# Binding a PHP domain-containing protein from Streptococcus suis

A tyrosine on one of the target's strands is the landmark of this site, offering both a ring to pack against and a hydroxyl for hydrogen bonding. The target is a PHP domain-containing protein from Streptococcus suis, possibly a single domain of it, and the binder is a 74-residue miniprotein.

Target sequence: MLAQLDTKTVYTFMDSMVTIESYVGRAKELGYHALGIMDKNSLYAAYSFMESCNKMGLQPIIGCELDWKLQGEEQDITTQLIALTTRGYRNLLKISTAKMTGQDDFETIRQYLVDIAVVVPYFSGIEHLELGVNYYIGVTVDTPVQDFKA

Starting binder: SLYWELAFQFIAPSELKVIAQLRDEDDEDDDDDVTISLFLPFKLKIDEDDSLQEIIIKMKEASQEKAKEQIKNN

Predicted complex (target, then binder):
Amino acid sequence: MLAQLDTKTVYTFMDSMVTIESYVGRAKELGYHALGIMDKNSLYAAYSFMESCNKMGLQPIIGCELDWKLQGEEQDITTQLIALTTRGYRNLLKISTAKMTGQDDFETIRQYLVDIAVVVPYFSGIEHLELGVNYYIGVTVDTPVQDFKA
Amino acid sequence: SLYWELAFQFIAPSELKVIAQLRDEDDEDDDDDVTISLFLPFKLKIDEDDSLQEIIIKMKEASQEKAKEQIKNN
């Protein structure tokens, strides 16, 4: 569980971070129990982040943003992929390699989604998406007004 | 500026799994940089007939309350 102070305190904390180790140490001082990382291009920082979190007794949450074409889509969308286990982390490494080598078609990537929480940004018609795994629906502050029933 | 990124998954008609992230808007412009986020996973009860907008409001409010609970559990 993460602790959050008021918005200004958290922003000042993040703005002052110089290294991963300093950021993680500060989160521990503020009483956080888990902390996440979201790598845009690779998992280069993931190892250092996990090492620092473990040293301080924080649970690391490893994630990666992936641009890919979902089932039936012509445009890339950005999804967040969050490793749930060590096996999930290894699968994120495979996904990163597949993306970097151009082997990132829908069928190839989705076979690696084992032990990964997938966050798909909301779009009209998302209820028809068949990803082959359960997924989270991501929403932003500016999400359009829509009514739907689950 | 700081904002909530919210994600949810239905586990029952009236219950969600939520992942809330507190993020800084300026971090999205960096090349090759790593974003470190404050993650708040939790479960949330909702009304079966809530609209998406009502769900978003409830998630945002619950995220703020869950963050305050962390301070109380020191």

Structures and outcomes alike are computed, so a prediction rather than an experiment decides how each design fares. Each design is made from, and compared with, the best one so far, called the baseline. Mutated residues are always the binder's, and the residues they touch are the target's.

## Design 1

Glu5 to Tyr replaces a first-strand residue that only grazes Gln80 and Val139. Asp32 to Ser in a loop and Gln64 to Asn in the second helix alter residues without lasting contacts.

The design scores above the start and becomes the baseline. The pose shifts, and Tyr5 packs against Gln80, Val119, Gly138, Val139 and Thr140. A broad ring probably covers this partly nonpolar patch better than a carboxylate. The other two positions stay uninvolved, though no mutation is tested alone.

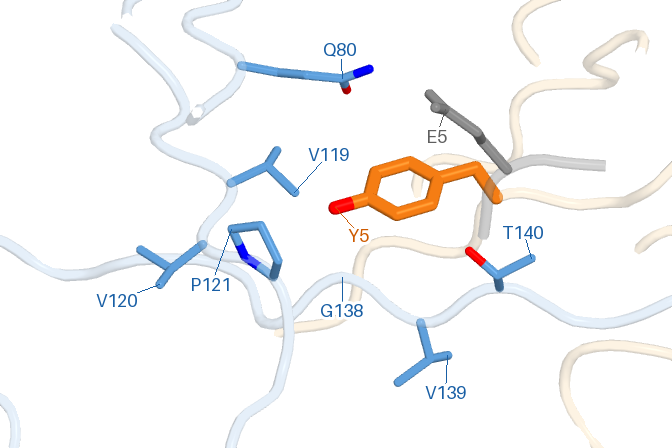
Glu5 to Tyr near Gln80, Val119 and Val139, with the old side chain gray, the new one orange and target residues blue. Throughout, dashed lines are the polar contacts of just the one model drawn; some don't hold up in repeat predictions, and the text doesn't count them.

## Design 2

Phe8 to Ala removes a first-strand ring that lies on Ile137, with which it also shares a backbone hydrogen bond. Lys17 to Tyr changes a second-strand residue resting on Tyr136. Leu22 to Ala and Lys68 to Val involve no steady contacts.

Predicted binding is much weaker, and no reliable pose emerges. Losing the ring may leave the strand pairing without hydrophobic support, although Tyr17 could also contribute.

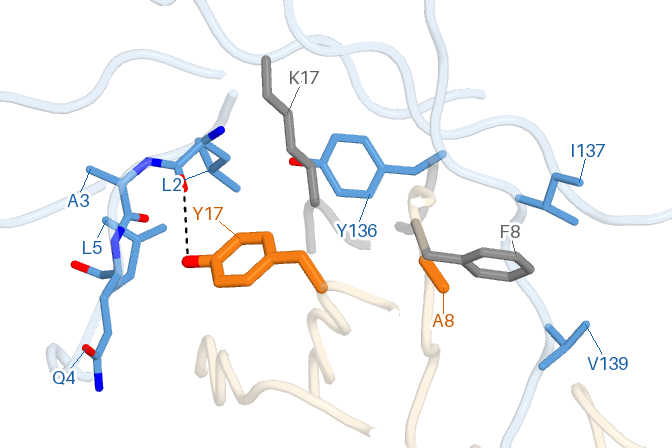
Lys17 to Tyr and Phe8 to Ala beside Tyr136, Ile137 and Val139.

## Design 3

Lys17 to Glu changes the charge next to Tyr136. In the second helix, Lys60 to Asn alters a contact with Val141, Gln70 to Glu a hydrogen bond to the His33 backbone, and Ile71 to Ala packing on Tyr32.

The calculation favors this design, and all four mutations enter the baseline. Glu17 hydrogen bonds to Tyr136, Asn60 still meets Val141, and Glu70 lies against Tyr32, while Ala71 only brushes Leu5, Leu30 and Tyr32. The binder's Phe8 gains Val139, but its Trp4 and Leu6 lose their hold on Val141. A carboxylate is a good acceptor for a tyrosine hydroxyl, which may explain part of the gain.

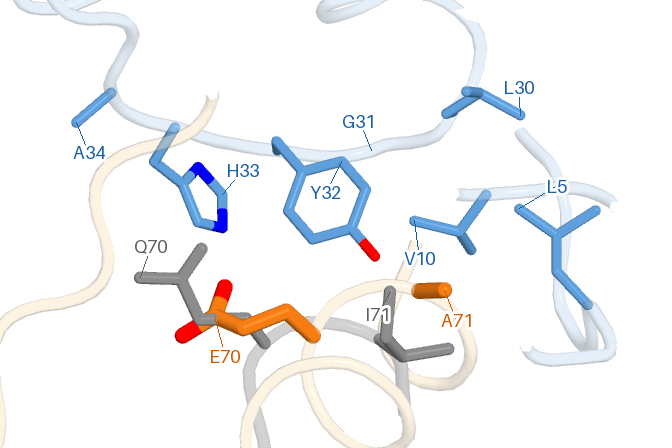
Gln70 to Glu and Ile71 to Ala near Leu30, Tyr32 and His33.

## Design 4

Ala7 to Tyr enlarges a first-strand residue set against Val119 and Tyr136. Phe39 to Met replaces a fourth-strand ring on Gly36, Met38 and Ile61. Ile56 to Met changes a helix contact with Val139 and Val141.

The design scores far below the baseline and cannot be placed with confidence. Tyrosine may not fit where alanine sits, and flexible methionines may pack less snugly than the residues they replace.

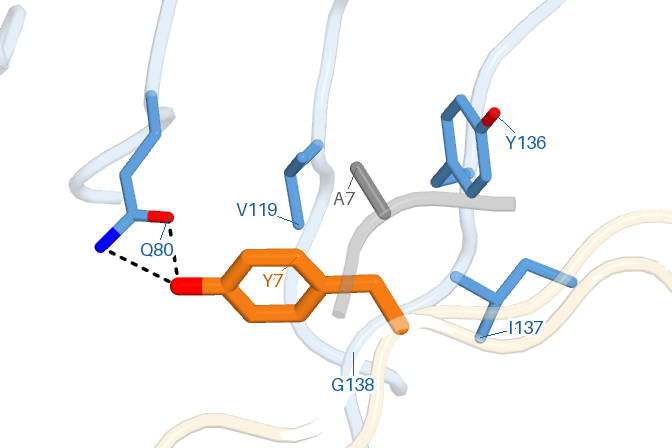
Ala7 to Tyr among Gln80, Val119 and Tyr136.

## Design 5

Phe39 to Leu shrinks the side chain on Gly36, Met38 and Ile61. Ala67 to Lys changes a residue whose backbone hydrogen bonds to Tyr32. Ile46 to Leu and Ala71 to Leu alter faint contacts, with Lys149 and around Tyr32 respectively.

These mutations are predicted to diminish binding sharply. The binder adopts another pose, where Leu39 merely skims Leu5 and Tyr11 and the other three touch nothing consistently. Leucine may be a poor stand-in for a flat ring lying over a glycine.

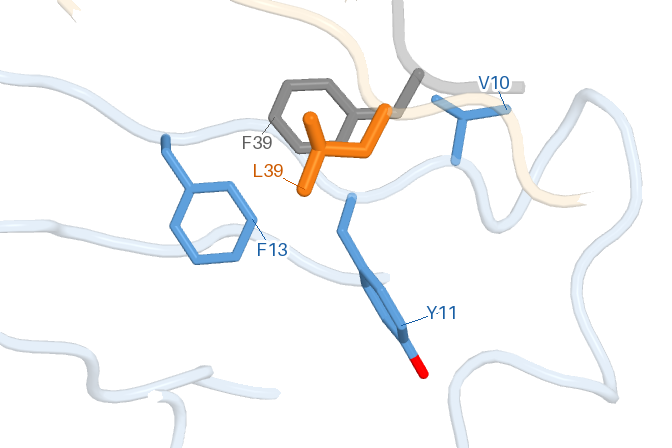
Phe39 to Leu near Val10, Tyr11 and Phe13, with the old binder laid onto the new pose.

## Design 6

Gln9 to Trp replaces a first-strand residue that both packs on and hydrogen bonds to Tyr136. Asp33 to His changes a loop residue paired with the Lys40 backbone, and Asn73 to Met one that grazes Ala3.

The calculation strongly disfavors the design and gives no dependable pose. Tryptophan probably cannot reproduce glutamine's bond to Tyr136, and His33 removes a negative charge beside Lys40.

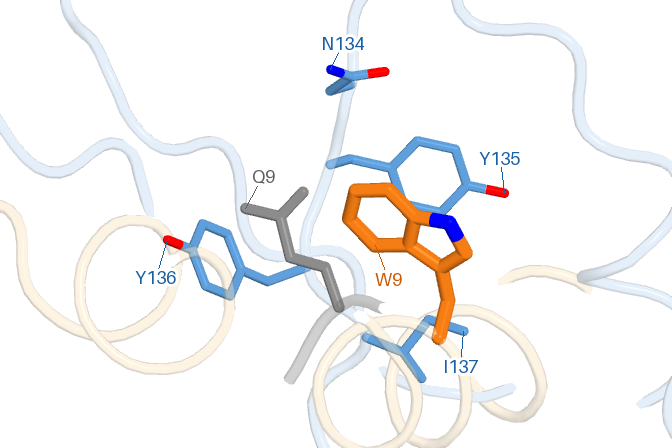
Gln9 to Trp near Tyr135 and Tyr136, with the variant laid onto the baseline pose.

## Design 7

Gln9 to Ile puts a nonpolar side chain at the Tyr136 contact. Ser37 to Gly alters a third-strand residue whose backbone pairs with Gly36. Lys72 to Glu changes a helix position with no stable partner.

Predicted binding is far weaker, with the pose left uncertain. Isoleucine has no side-chain group to hydrogen bond with, and glycine's flexibility could loosen the third strand.

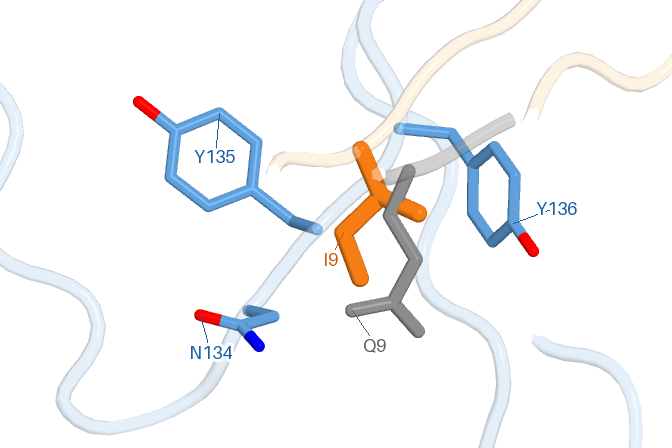
Gln9 to Ile beside Asn134, Tyr135 and Tyr136.

## Design 8

Leu38 to Ile reshapes a loop residue on Tyr32. Arg23 to Glu reverses a charge that barely reaches Gln80, and Ala71 to Val enlarges a light contact with Leu5, Leu30 and Tyr32.

The result scores well below the baseline, in a different pose. Ile38 still packs on Tyr32, while Glu23 and Val71 have no steady partners. These modest contact changes do not explain so large a drop.

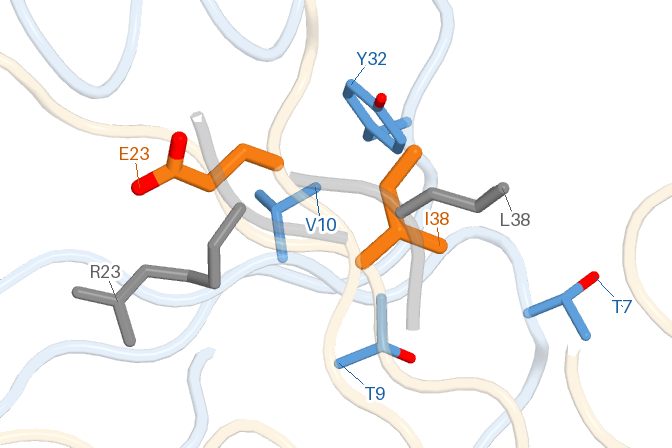
Leu38 to Ile and Arg23 to Glu, with Thr7, Val10 and Tyr32 drawn and the old binder laid onto the new pose.

## Design 9

Phe8 to Asn makes the contact with Ile137 and Val139 polar. Phe39 to Tyr adds a hydroxyl near Gly36, Met38 and Ile61. Leu40 to Val changes a neighbor with no regular contact.

The design is heavily disfavored, and no convincing complex is predicted. Both phenylalanine mutations bring polar groups onto hydrophobic surfaces, where shedding water is likely to be costly.

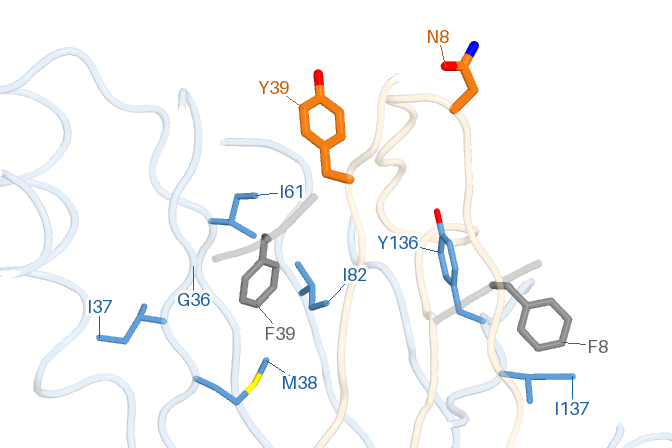
Phe39 to Tyr and Phe8 to Asn near Met38, Ile61 and Ile137, with the variant laid onto the baseline pose.

## Design 10

Three mutations fall in the first strand: Leu2 to Tyr at a contact with Tyr11, Phe8 to Val over Ile137 and Val139, and Gln9 to Trp at Tyr136. Lys72 to Phe changes a residue that touches nothing steadily.

Predicted binding weakens greatly, and the binder's placement is unresolved. Valine is hydrophobic and suits strands, but may be too short to replace the ring. The probable loss of Gln9's hydrogen bond is another candidate cause.

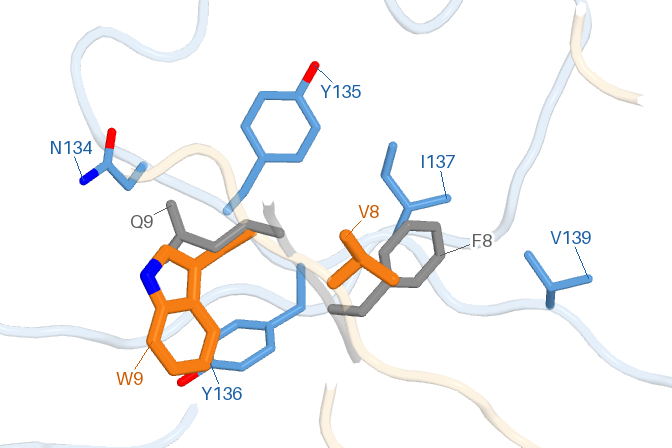
Gln9 to Trp and Phe8 to Val against Tyr136, Ile137 and Val139.

## Design 11

Gln9 to Leu swaps the amide at Tyr136 for a hydrocarbon of similar size. Met59 to Leu and Ala71 to Gly change helix residues that lightly touch Val139 and the Tyr32 region, respectively.

This design scores far lower than the baseline. Leu9 still packs on Tyr136 but makes no hydrogen bond, Leu59 still grazes Val139, and Gly71 loses contact. In the shifted pose, the binder's Trp4 and Leu6 regain Val141, but its Tyr5 leaves Gln80 and Val119 and its Phe8 leaves Val139. Packing alone appears insufficient at position 9.

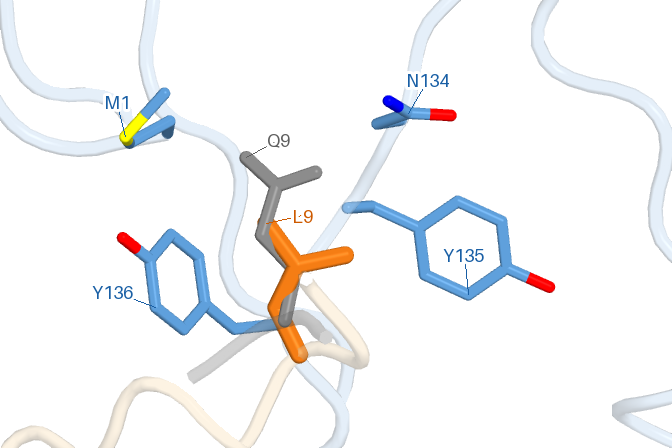
Gln9 to Leu next to Tyr135 and Tyr136.

## Design 12

Ile36 to His replaces a third-strand residue nestled among Ile20, Tyr23, Leu35, Ile37 and Phe49. Ile56 to Phe enlarges the contact with Val139 and Val141. Gln21 to Glu alters a hydrogen bond partner of Gln80, and Asn74 to Leu a residue brushing Leu30.

The calculation disfavors the set by a wide margin. The pose shifts, His36 retains only Tyr23, and Glu21 loses Gln80. Phe56 additionally reaches Val145, and Leu74 remains peripheral. The binder's Tyr5, Asp33 and Val34 lose contacts with Gln80, Lys40 and Ile37, respectively. Polar histidine plausibly suits the hydrophobic pocket poorly.

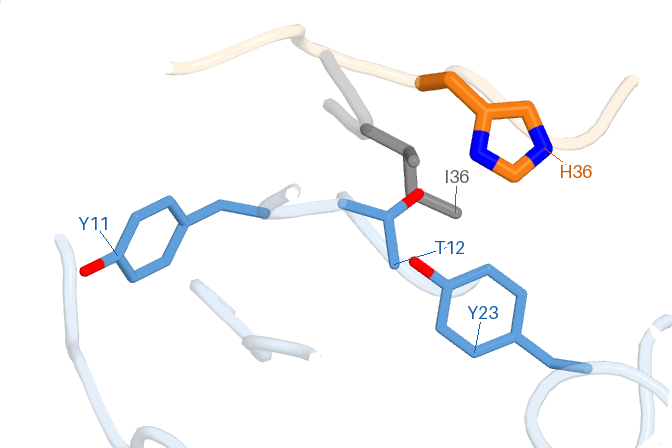
Ile36 to His near Tyr11, Thr12 and Tyr23, with the old binder laid onto the new pose.

## Design 13

Phe8 to Val shortens the contact with Ile137 and Val139, and Phe10 to Asp replaces a ring on Lys149. Ile19 to Phe enlarges a second-strand residue on Tyr136, while Asn60 to Met changes one on Val141.

The mutations are predicted to diminish binding severely, leaving no trustworthy pose. Stripping two rings from the first strand probably costs more packing than any attraction between Asp10 and Lys149 could repay.

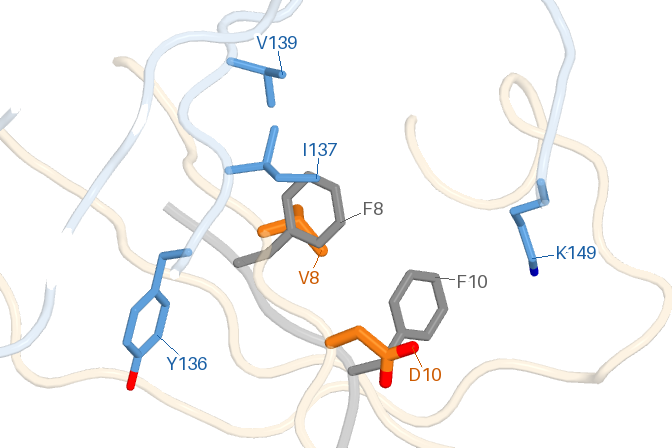
Phe8 to Val and Phe10 to Asp near Ile137, Val139 and Lys149, with the variant laid onto the baseline pose.

## Design 14

Ala7 to Leu adds bulk against Val119 and Tyr136. Ile36 to Thr puts a smaller side chain in the pocket lined by Ile20, Leu35 and Phe49. Lys68 to Ile changes a glancing contact with Thr7.

Predicted binding is much weaker, and the pose is indeterminate. Leucine may crowd position 7, as tyrosine may have, while threonine would underfill the pocket and, like histidine, make it more polar.

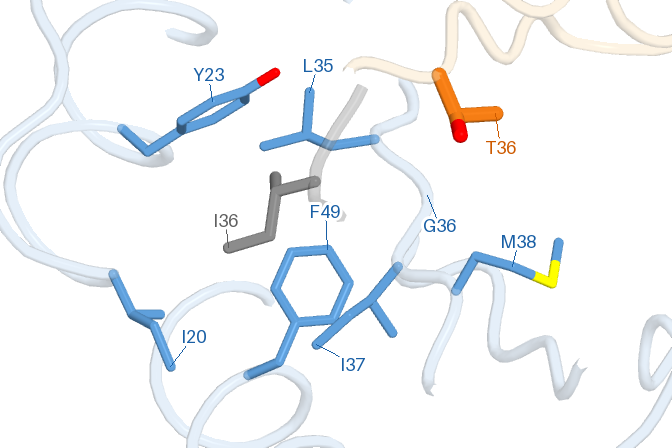
Ile36 to Thr among Ile20, Tyr23, Leu35 and Phe49, with the variant laid onto the baseline pose.

## Design 15

Asn60 to Lys restores the starting residue at Val141. Leu40 to Phe enlarges a residue with no steady contact, and Asn74 to Tyr one just touching Leu30.

The design scores below the baseline. Lys60 packs on Val141 and Thr143 and hydrogen bonds to the Asp142 backbone, Phe40 reaches Tyr32, and Tyr74 lies on Leu30. The pose shifts, and the binder's Trp4, Tyr5 and Leu6 gain contacts at Thr140 and Val141, while its Phe8 loses Val139 and its Val34 loses Ala45. The added contacts may not make up for this lost hydrophobic packing.

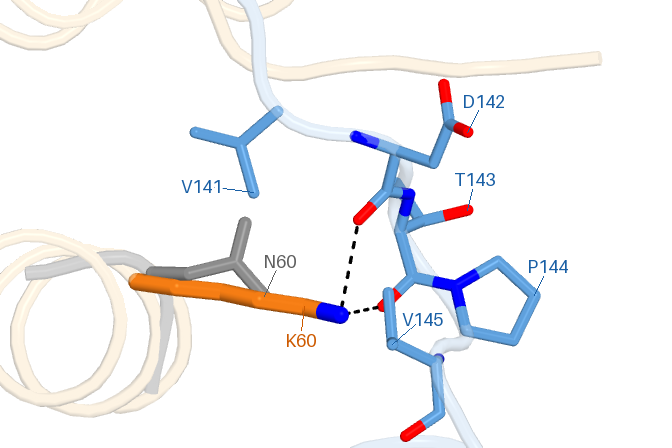
Asn60 to Lys beside Val141, Asp142 and Thr143.

## Design 16

Glu17 to Ala removes the group that hydrogen bonds to Tyr136. Phe39 to Leu takes the ring off Gly36, Met38 and Ile61. Ser51 to Trp enlarges a loop residue grazing Asp147.

It is strongly disfavored, with no well-defined pose. Losing either the hydrogen bond or the ring could account for this.

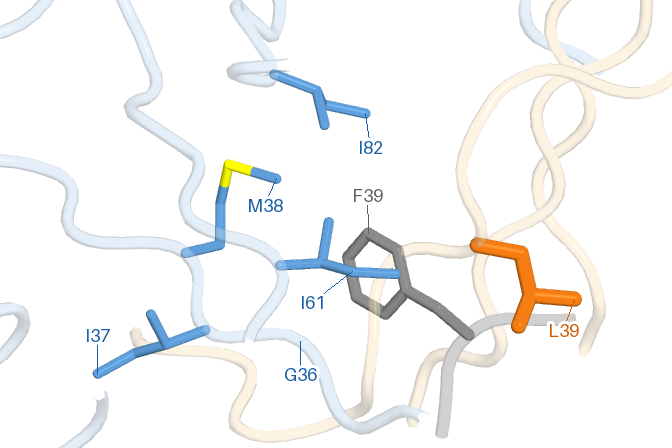
Phe39 to Leu by Gly36, Met38 and Ile61, with the variant laid onto the baseline pose.

## Design 17

Leu6 to Met changes a residue that packs on Val139 and pairs with its backbone. Ile19 to Met alters a contact with Tyr136, and Ile56 to Leu one with Val139 and Val141. Lys72 to Arg involves no steady contact.

Despite the similar chemistry, the design scores far below the baseline and yields no credible pose. Side-chain shape may matter here as well as hydrophobicity, but the responsible mutation cannot be identified.

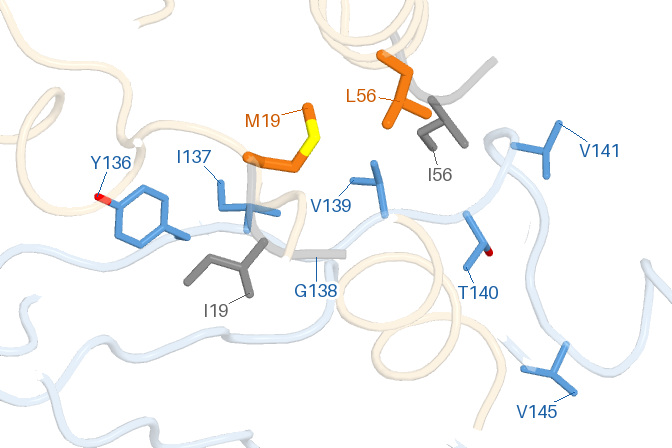
Ile56 to Leu and Ile19 to Met near Tyr136, Val139 and Val141.

## The resulting binder

Design 3 is the overall best. It carries its own mutations and those of design 1, scores far above the start, and has a confidently predicted interface.

Final binder: SLYWYLAFQFIAPSELEVIAQLRDEDDEDDDSDVTISLFLPFKLKIDEDDSLQEIIIKMNEASNEKAKEEAKNN

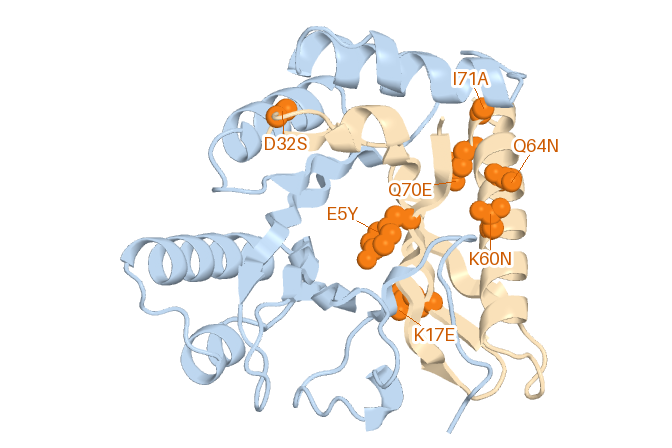
The whole final complex, with the target pale blue, the binder pale orange and side chains that differ from the start as orange spheres.

## What the target wants

The predictions favor a binder that pairs backbones with two stretches of the target: Leu6 and Phe8 with the target's Val139 and Ile137, and Asp33, Thr35 and Ser37 with its Lys40, Met38 and Gly36. Because mutations come in groups, the side-chain preferences are inferences.

Along the first stretch, the calculation favors aromatic rings at binder positions 5 and 8 and a small residue at 7. The target's Tyr136 appears to want hydrogen bonding partners, Gln9 and Glu17, with Ile19 packed alongside, and its Val139 and Val141 suit isoleucine at binder position 56. Along the second stretch, the favored binder fills the hydrophobic pocket with Ile36 and lays Phe39 over the target's Gly36, Met38 and Ile61.

The predictions argue against bulk at binder position 7, hydrophobic replacements at 9, polar residues at 36, and giving up phenylalanine at 8 or 39. Extra peripheral contacts do not appear to pay when they come with a shift that loosens this core.